Biochemist: A cysteine on one of the target's helices sits beneath a cluster of binder side chains. What are the two proteins? I have their sequences.

The target: MLGKANTLREGDDITLVSCGELGHHTLEAAKLLKEKGISAQVLDMATLKPFDEEAIIKAAKKTKAIITIEEHSVNGGLGATVSQIVCANHPVFVTTIGLPDQYLVTGNSLELFAHYGLDARGIAASAQELLNRISRSSS

The starting minibinder: GKYALLHLFYALSEGGKKVNGGATVFAFDEKKKKIVAILRVKVSAEIFDEVEEFLEEKVKEYAKNISFDEIVKEFKEKFPNVKFEVEKN

Predicted structure:
Amino acid sequence: MLGKANTLREGDDITLVSCGELGHHTLEAAKLLKEKGISAQVLDMATLKPFDEEAIIKAAKKTKAIITIEEHSVNGGLGATVSQIVCANHPVFVTTIGLPDQYLVTGNSLELFAHYGLDARGIAASAQELLNRISRSSS
Amino acid sequence: GKYALLHLFYALSEGGKKVNGGATVFAFDEKKKKIVAILRVKVSAEIFDEVEEFLEEKVKEYAKNISFDEIVKEFKEKFPNVKFEVEKN
């Protein structure tokens, strides 16, 4: 359905949000997290306009952390939109990973994603780091 | 009441350094039901973890009693060479 997010995987510990090509890598990251005992929900935001705010609010109520993964600059994109919605509706920890504004690596998409930690291993590592931050903050 | 949300963002370089990163602090007023202030910071890899730790603590203090202006003042004092922007509504 246009403007509706797709839940690719259910999970209770953290929600991983992506759009576009990164959806497959994000789902693979969730499988890596499962091996470490971490249950990750995976949302694919089918479109950014219109944006599925309801899905984000539901995710914020379900998991204590949200990480967004985007194949563009970390500024002004998926992460910025998600963090504003979460803040105004149901605040949880939000982290965004993506590409640097000033650095482009020549090569195919897979080489670019691996270089900047947007492959499955990198996404899983960033998600675990966010959960570790929450553990430090809780007590 | 009031609360704040810390949004961290970054790219990773080889070796796991957080590059081209920053943070946004959203200050929310529950009575007005809106974001009333925003602090936006661009942060180098060398100090990212230090800035993250500082802002995490200030977000907790905001929910208790510290003002947003006091957070900005303390940020300037601790990180005098870091550029930031403040937006208020």
């Amino acid at each position: 359905m246009l403007g509706k997010a797709n839940t690719l995987r259910e999970g209770d510990d953290i929600t991983l949000v992506s759009c576009g090509e990164l959806g497959h890598h994000t789902l693979e990251a969730a499988k890596l997290l499962k091996e470490k005992g971490i249950s990750a929900q995976v949302l694919d935001m089918a479109t950014l306009k219109p944006f599925d705010e309801e899905a984000i609010i539901k995710a914020a109520k379900k998991t204590k952390a949200i990480i967004t993964i985007e194949e563009h600059s970390v500024n002004g994109g998926l992460g910025a939109t998600v963090s504003q919605i979460v803040c105004a509706n149901h605040p949880v920890f939000v982290t965004t990973i993506g590409l640097p504004d000033q650095y482009l690596v020549t090569g195919n998409s897979l080489e670019l994603f691996a270089h900047y930690g947007l492959d499955a291993r990198g996404i899983a590592a960033s998600a675990q780091e966010l959960l570790n931050r929450i553990s430090r903050s809780s007590s | 009441g009031k609360y704040a949300l810390l949004h961290l963002f970054y790219a990773l370089s080889e070796g796991g350094k957080k590059v081209n990163g920053g943070a946004t602090v959203f200050a929310f007023d529950e009575k007005k039901k809106k974001i009333v202030a925003i602090l936006r910071v661009k942060v180098s890899a060398e100090i990212f973890d230090e800035v993250e730790e500082f802002l995490e603590e200030k977000v907790k203090e905001y929910a208790k009693n510290i003002s947003f202006d006091e957070i900005v003042k303390e940020f300037k004092e601790k990180f005098p060479n870091v550029k930031f922007e403040v937006e208020k509504n």

Structural biologist: The target is a bacterial transketolase C-terminal domain-containing protein, and the binder is an 89-residue design. All the structures and binding outcomes here are computed, not measured. The binder's first strand pairs with the target's backbone at Val94, Thr96 and Gly98, while its sheet covers the helix bearing that cysteine, Cys87.

Biochemist: Rate the binder mutation Phe26 to Asp as positive, negative or null for predicted affinity.

Structural biologist: Strongly negative, most likely. On the second strand, Phe26 rests against target Ser83, Gln84 and Cys87. The mutant has no reliable bound arrangement, probably because a short, charged group cannot replace a ring covering the helix.

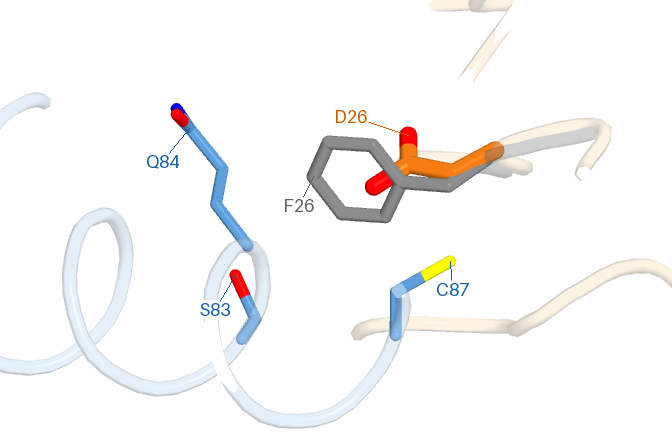
Phe26 to Asp, overlaid on the earlier pose, with the old side chain gray, the new one orange, and target Ser83, Gln84 and Cys87 blue. Each close-up shows one of several predicted models, with close polar atoms joined by dashes; the text counts only contacts that most of the models share.

Biochemist: Is the Leu12 to Glu mutant predicted to bind more tightly than the starting design?

Structural biologist: No, far less tightly. Leu12, on the first strand, only grazes target His115, Tyr116, Gly117 and Ser126, yet with glutamate the binder's placement becomes uncertain. Such light contacts leave the size of the loss unexplained.

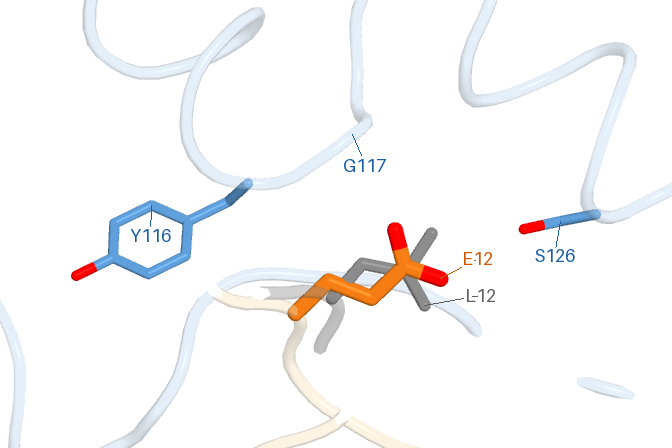
Leu12 to Glu, overlaid on the earlier pose, near target Tyr116, Gly117 and Ser126.

Biochemist: Would Leu6 to Val make modelled binding worse or better?

Structural biologist: Neither, so leucine stays. Both side chains merely brush target Val94 and Arg133 from the first strand. Some contacts elsewhere drop out, including binder Leu8's backbone hydrogen bond to Val94, at no evident cost.

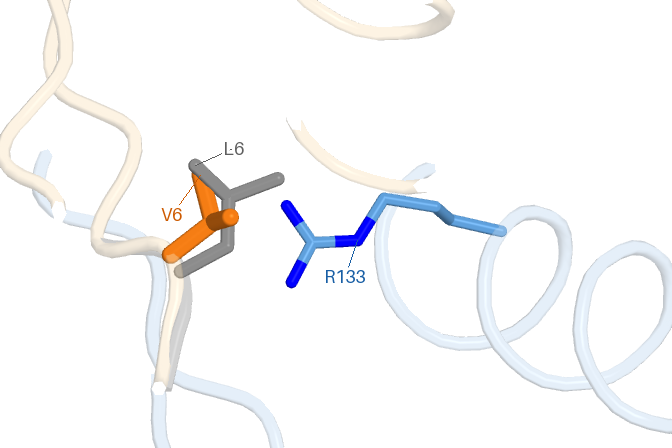
Leu6 to Val, near target Arg133.

Biochemist: Up, down or flat: predicted binding after His7 to Lys with Ile35 to Leu?

Structural biologist: Sharply down. His7, on the first strand, fits against target Gly79 and Val94 through Thr96, and hydrogen-bonds to Ser83 and Thr96. Ile35, on the third, touches target Cys87. No convincing complex emerges, and either mutation could be responsible.

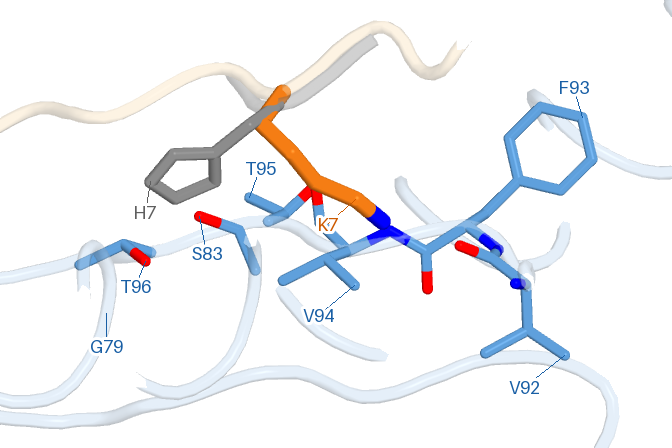
His7 to Lys, overlaid on the earlier pose, among target Gly79, Ser83 and Val92 through Thr96.

Biochemist: True or false: His7 to Leu with Asn20 to Glu weakens predicted binding.

Structural biologist: True, greatly. Leucine cannot make histidine's side-chain hydrogen bonds, and glutamate adds charge where Asn20, on the second strand, meets target Pro100. The mutant cannot be placed reliably, and the two effects cannot be separated.

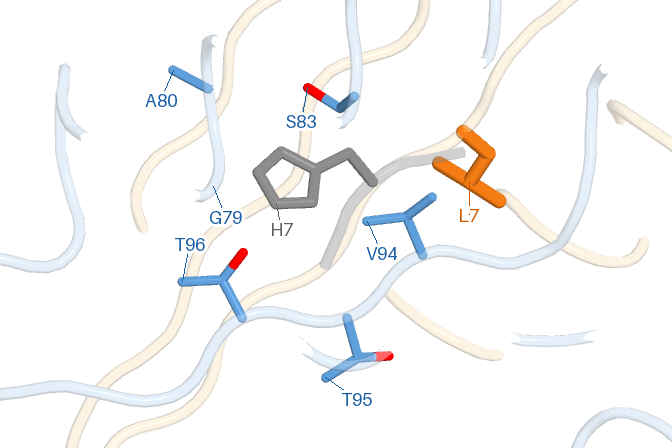
His7 to Leu, overlaid on the earlier pose, near target Gly79, Ser83, Val94 and Thr96.

Biochemist: How does His7 to Arg with Lys60 to Arg rate for predicted affinity?

Structural biologist: Negative, most likely. Lys60, on the binder's first helix, hydrogen-bonds to the backbone of target Ser137. Arginine may be too long for His7's niche, but the new contacts are uncertain and neither mutation is isolated.

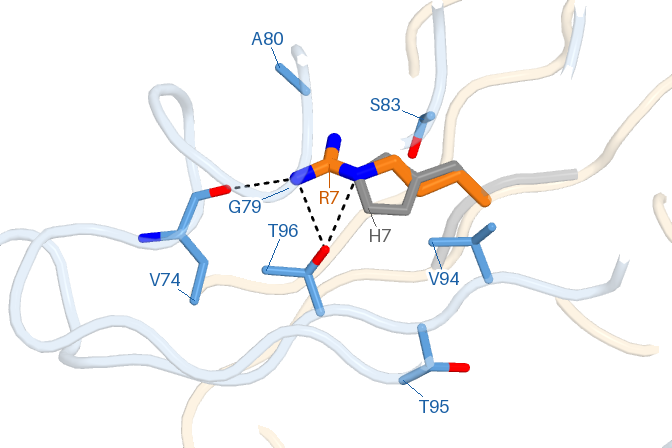
His7 to Arg, near target Val74, Gly79, Ser83, Val94 and Thr96.

Biochemist: Is His7 to Asn alone expected to tighten binding?

Structural biologist: No, it loosens it, and the docking is again doubtful. Asparagine can form hydrogen bonds, so polarity seems insufficient. I infer that histidine's ring both fills the space and positions its nitrogens toward target Ser83 and Thr96.

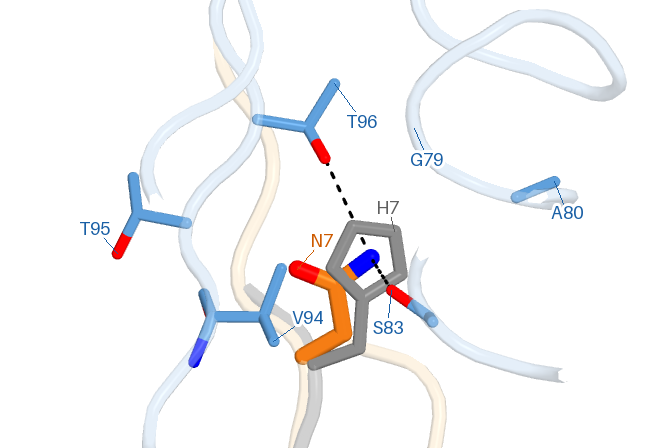
His7 to Asn, near target Gly79, Ser83, Val94 and Thr96.

Biochemist: Would Tyr10 to Thr make the binder worse or better in the predictions?

Structural biologist: Much worse. Tyr10, on the first strand, lies over target Thr95 and Ile97 and hydrogen-bonds to Ser126, while its backbone pairs with Thr96 and Gly98. Threonine suits strands but presumably lacks the reach to cover that surface, and no trustworthy binding mode remains.

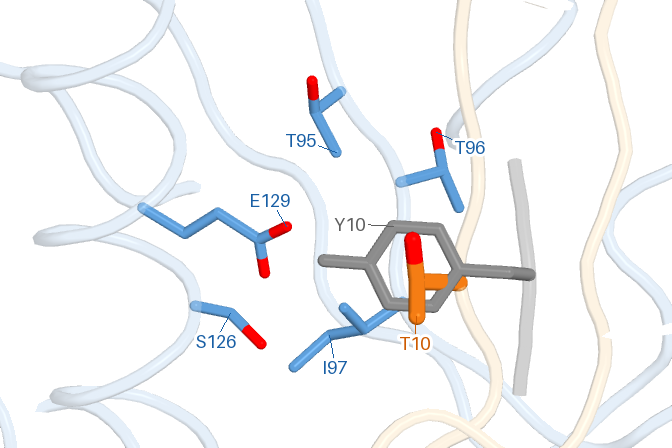
Tyr10 to Thr, near target Thr95, Thr96, Ile97, Ser126 and Glu129.

Biochemist: Does computed binding go up, go down or stay flat after Phe28 to Tyr?

Structural biologist: Up. This second-strand ring still sits on target Cys87 and Ala88, and its new hydroxyl hydrogen-bonds to the Ala88 backbone. Adding a polar contact without sacrificing packing plausibly explains the gain. This becomes the best design so far.

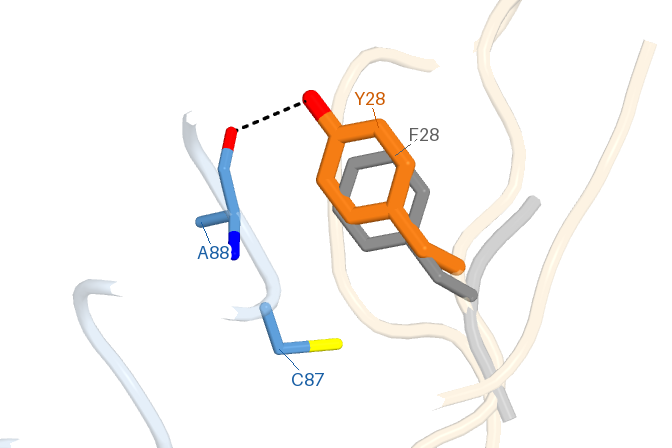
Phe28 to Tyr, beside target Cys87 and Ala88.

Biochemist: True or false: adding Lys42 to Leu weakens predicted binding.

Structural biologist: False; it barely shifts. Lys42, on the third strand, forms a salt bridge with target Asp101 in the starting design, but in the best design so far it only skims target Asn75, as does leucine. Binder Tyr28's hydrogen bond and Lys18's salt bridge to target Glu129 also vanish, which cautions against leaning on either bond. Lys42 stays.

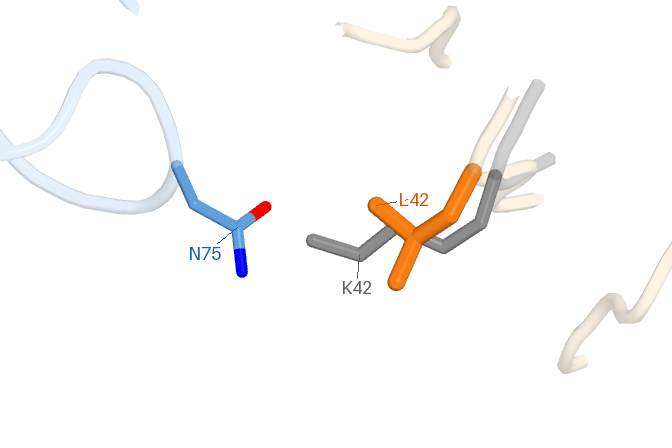
Lys42 to Leu, near target Asn75.

Biochemist: Positive, negative or null for predicted affinity: Leu6 to Phe?

Structural biologist: Very negative, most likely. Leu6 hardly reaches target Val94, so its contacts don't explain why the mutant lacks a dependable fit. Since the smaller valine is tolerated, a bulky ring may disturb the binder's own packing.

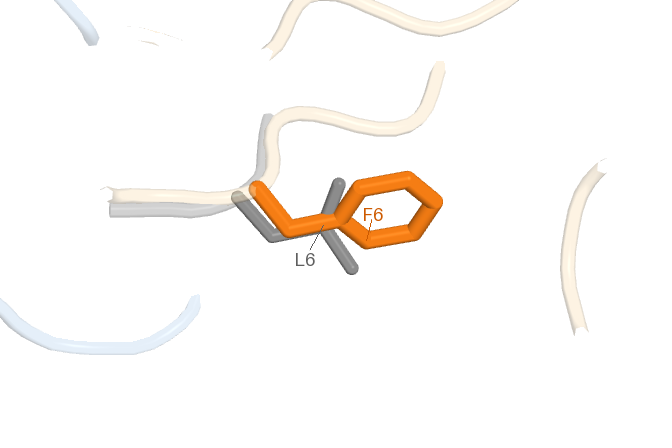
Leu6 to Phe, with no target residue close enough to be drawn.

Biochemist: Is Leu5 to Met modelled to bind more tightly than the best design so far?

Structural biologist: Yes, more tightly. Leu5, on the first strand, contacts target Val86, Cys87 and Pro91. Methionine keeps these and adds Ser83 and Val94, although binder His7 loses touch with target Thr95. The longer, flexible chain probably fits better between the target's helix and strand. Met5 is carried forward with Tyr28.

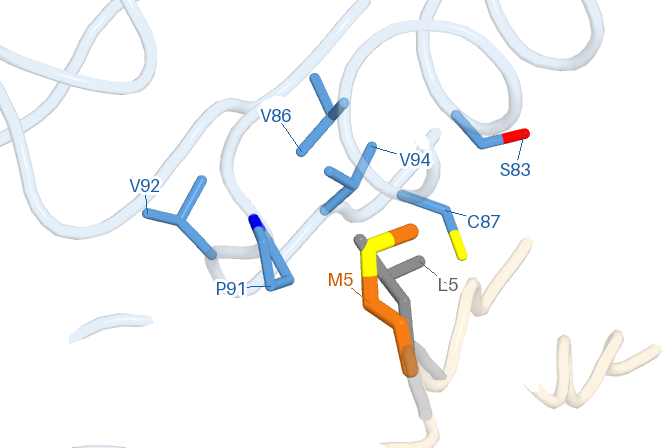
Leu5 to Met, among target Ser83, Val86, Cys87, Pro91 and Val94.

Biochemist: Would Tyr3 to Met be expected to make binding worse or better?

Structural biologist: Far worse. Tyr3, early in the first strand, leans on target Cys87 and Pro91 and hydrogen-bonds to the Cys87 backbone. Methionine retains only Pro91, suggesting that the ring and hydroxyl anchor this end. A new contact between binder Glu14 and target His115 does not compensate.

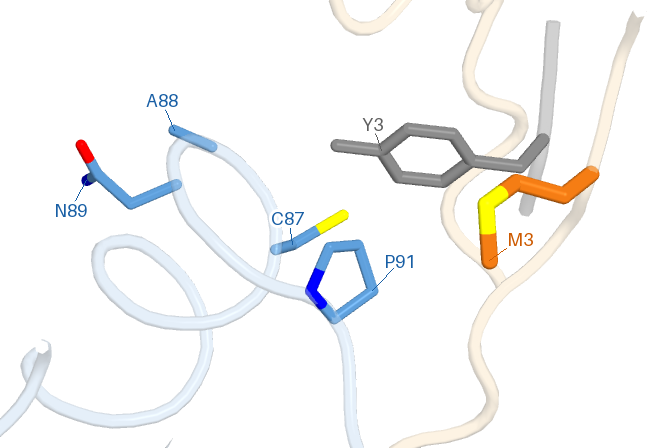
Tyr3 to Met, near target Cys87, Ala88, Asn89 and Pro91.

Biochemist: Up, down or flat: modelled binding after Glu52 to Asp with Glu56 to Leu?

Structural biologist: Up. Both sit on the binder's first helix. Asp52 preserves the packing and salt bridge with target Arg133, while Leu56 trades a glancing contact with that arginine for packing against target Phe93. Binder Lys18 loses its salt bridge, and Lys60 its packing on target Ser137. The nonpolar contact may drive the gain, but neither mutation appears alone. Both are kept.

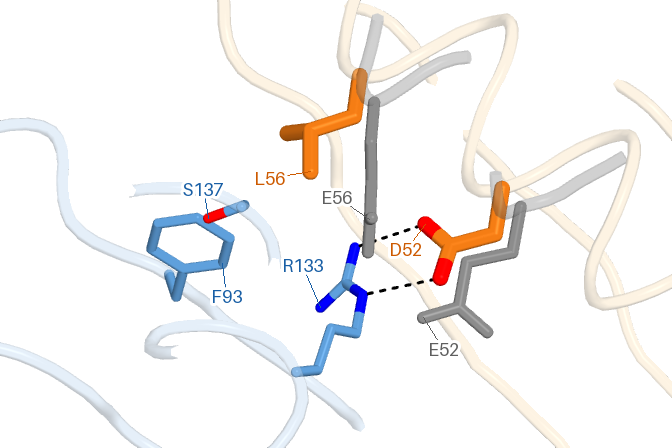
Glu52 to Asp and Glu56 to Leu, near target Phe93, Arg133 and Ser137.

Biochemist: True or false: Ala11 to Trp gives a weaker predicted binder.

Structural biologist: True, much weaker. Ala11, on the first strand, nestles against target Leu99 and Pro100. Tryptophan keeps both and reaches Tyr116, but binder Asn20 loses contact with Pro100. The large ring may crowd this target loop despite touching more of the surface.

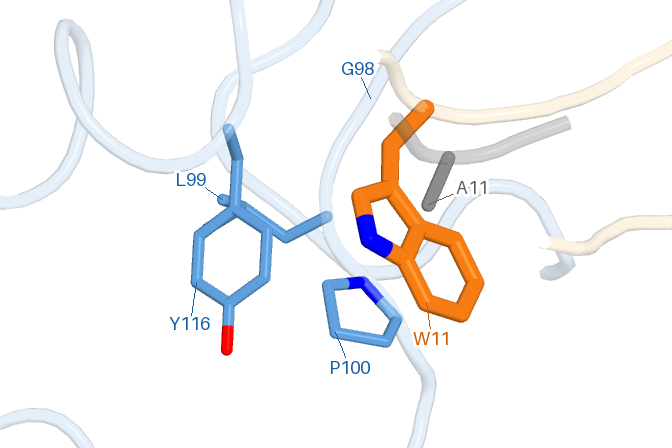
Ala11 to Trp, near target Gly98, Leu99, Pro100 and Tyr116.

Biochemist: Rate Tyr3 to Met with Phe26 to Trp for predicted affinity.

Structural biologist: Strongly negative, most likely. Met3 again holds only target Pro91, and Trp26 keeps target Gln84 and Cys87 but loses Ser83. Binder His7 gains packing on target Thr96 and Lys18 recovers its salt bridge, without rescuing the mutant. Tyr3 to Met is already damaging alone, so tryptophan's own effect is unclear.

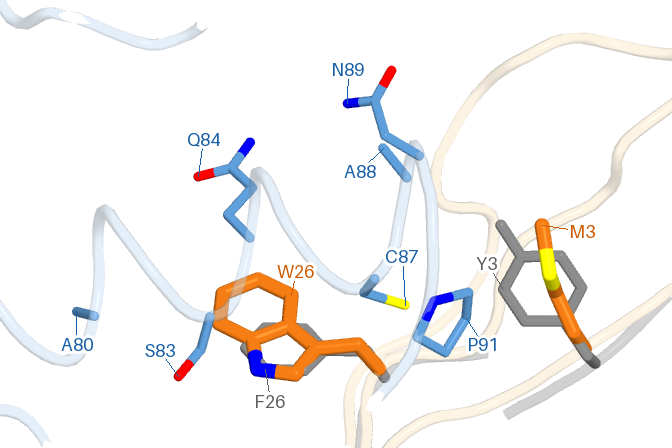
Tyr3 to Met and Phe26 to Trp, near target Ser83, Gln84, Cys87 and Pro91.

Biochemist: Which design comes out best overall?

Structural biologist: The one combining Leu5 to Met, Phe28 to Tyr, Glu52 to Asp and Glu56 to Leu. It is predicted to bind far better than the start, with a confidently modelled interface.

Its sequence: GKYAMLHLFYALSEGGKKVNGGATVFAYDEKKKKIVAILRVKVSAEIFDEVDEFLLEKVKEYAKNISFDEIVKEFKEKFPNVKFEVEKN

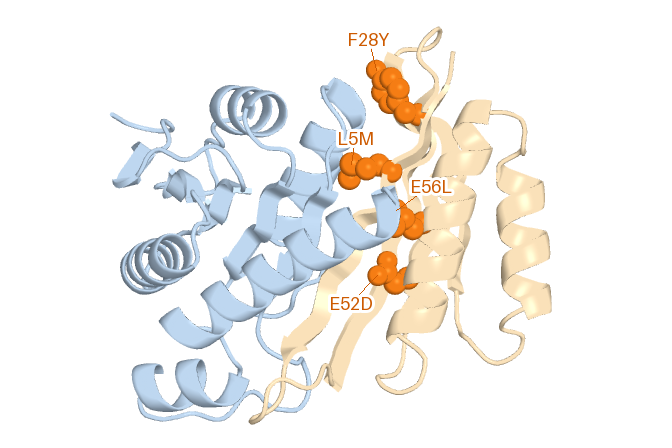
The final complex, with the target pale blue, the binder pale orange and the side chains that differ from the start as orange spheres.

Biochemist: So what does this target want from a binder?

Structural biologist: The predictions favor a strand that pairs with the target's backbone through binder Leu8 and Tyr10. Along it, they prefer histidine at 7 to bridge target Ser83 and Thr96, tyrosine at 10 to cover Thr95 and Ile97, and a small residue at 11.

Around target Cys87, they favor binder Tyr3, a flexible Met5, and the rings of Phe26 and Tyr28, though Tyr28 retains only its packing on Ala88 in the final model. On the binder's helix, they favor acidic Asp52 facing target Arg133 together with nonpolar Leu56 against Phe93.

They argue against acidic residues at binder positions 12 and 26, bulky rings at 6 and 11, and giving up the rings of Tyr3, His7 or Tyr10.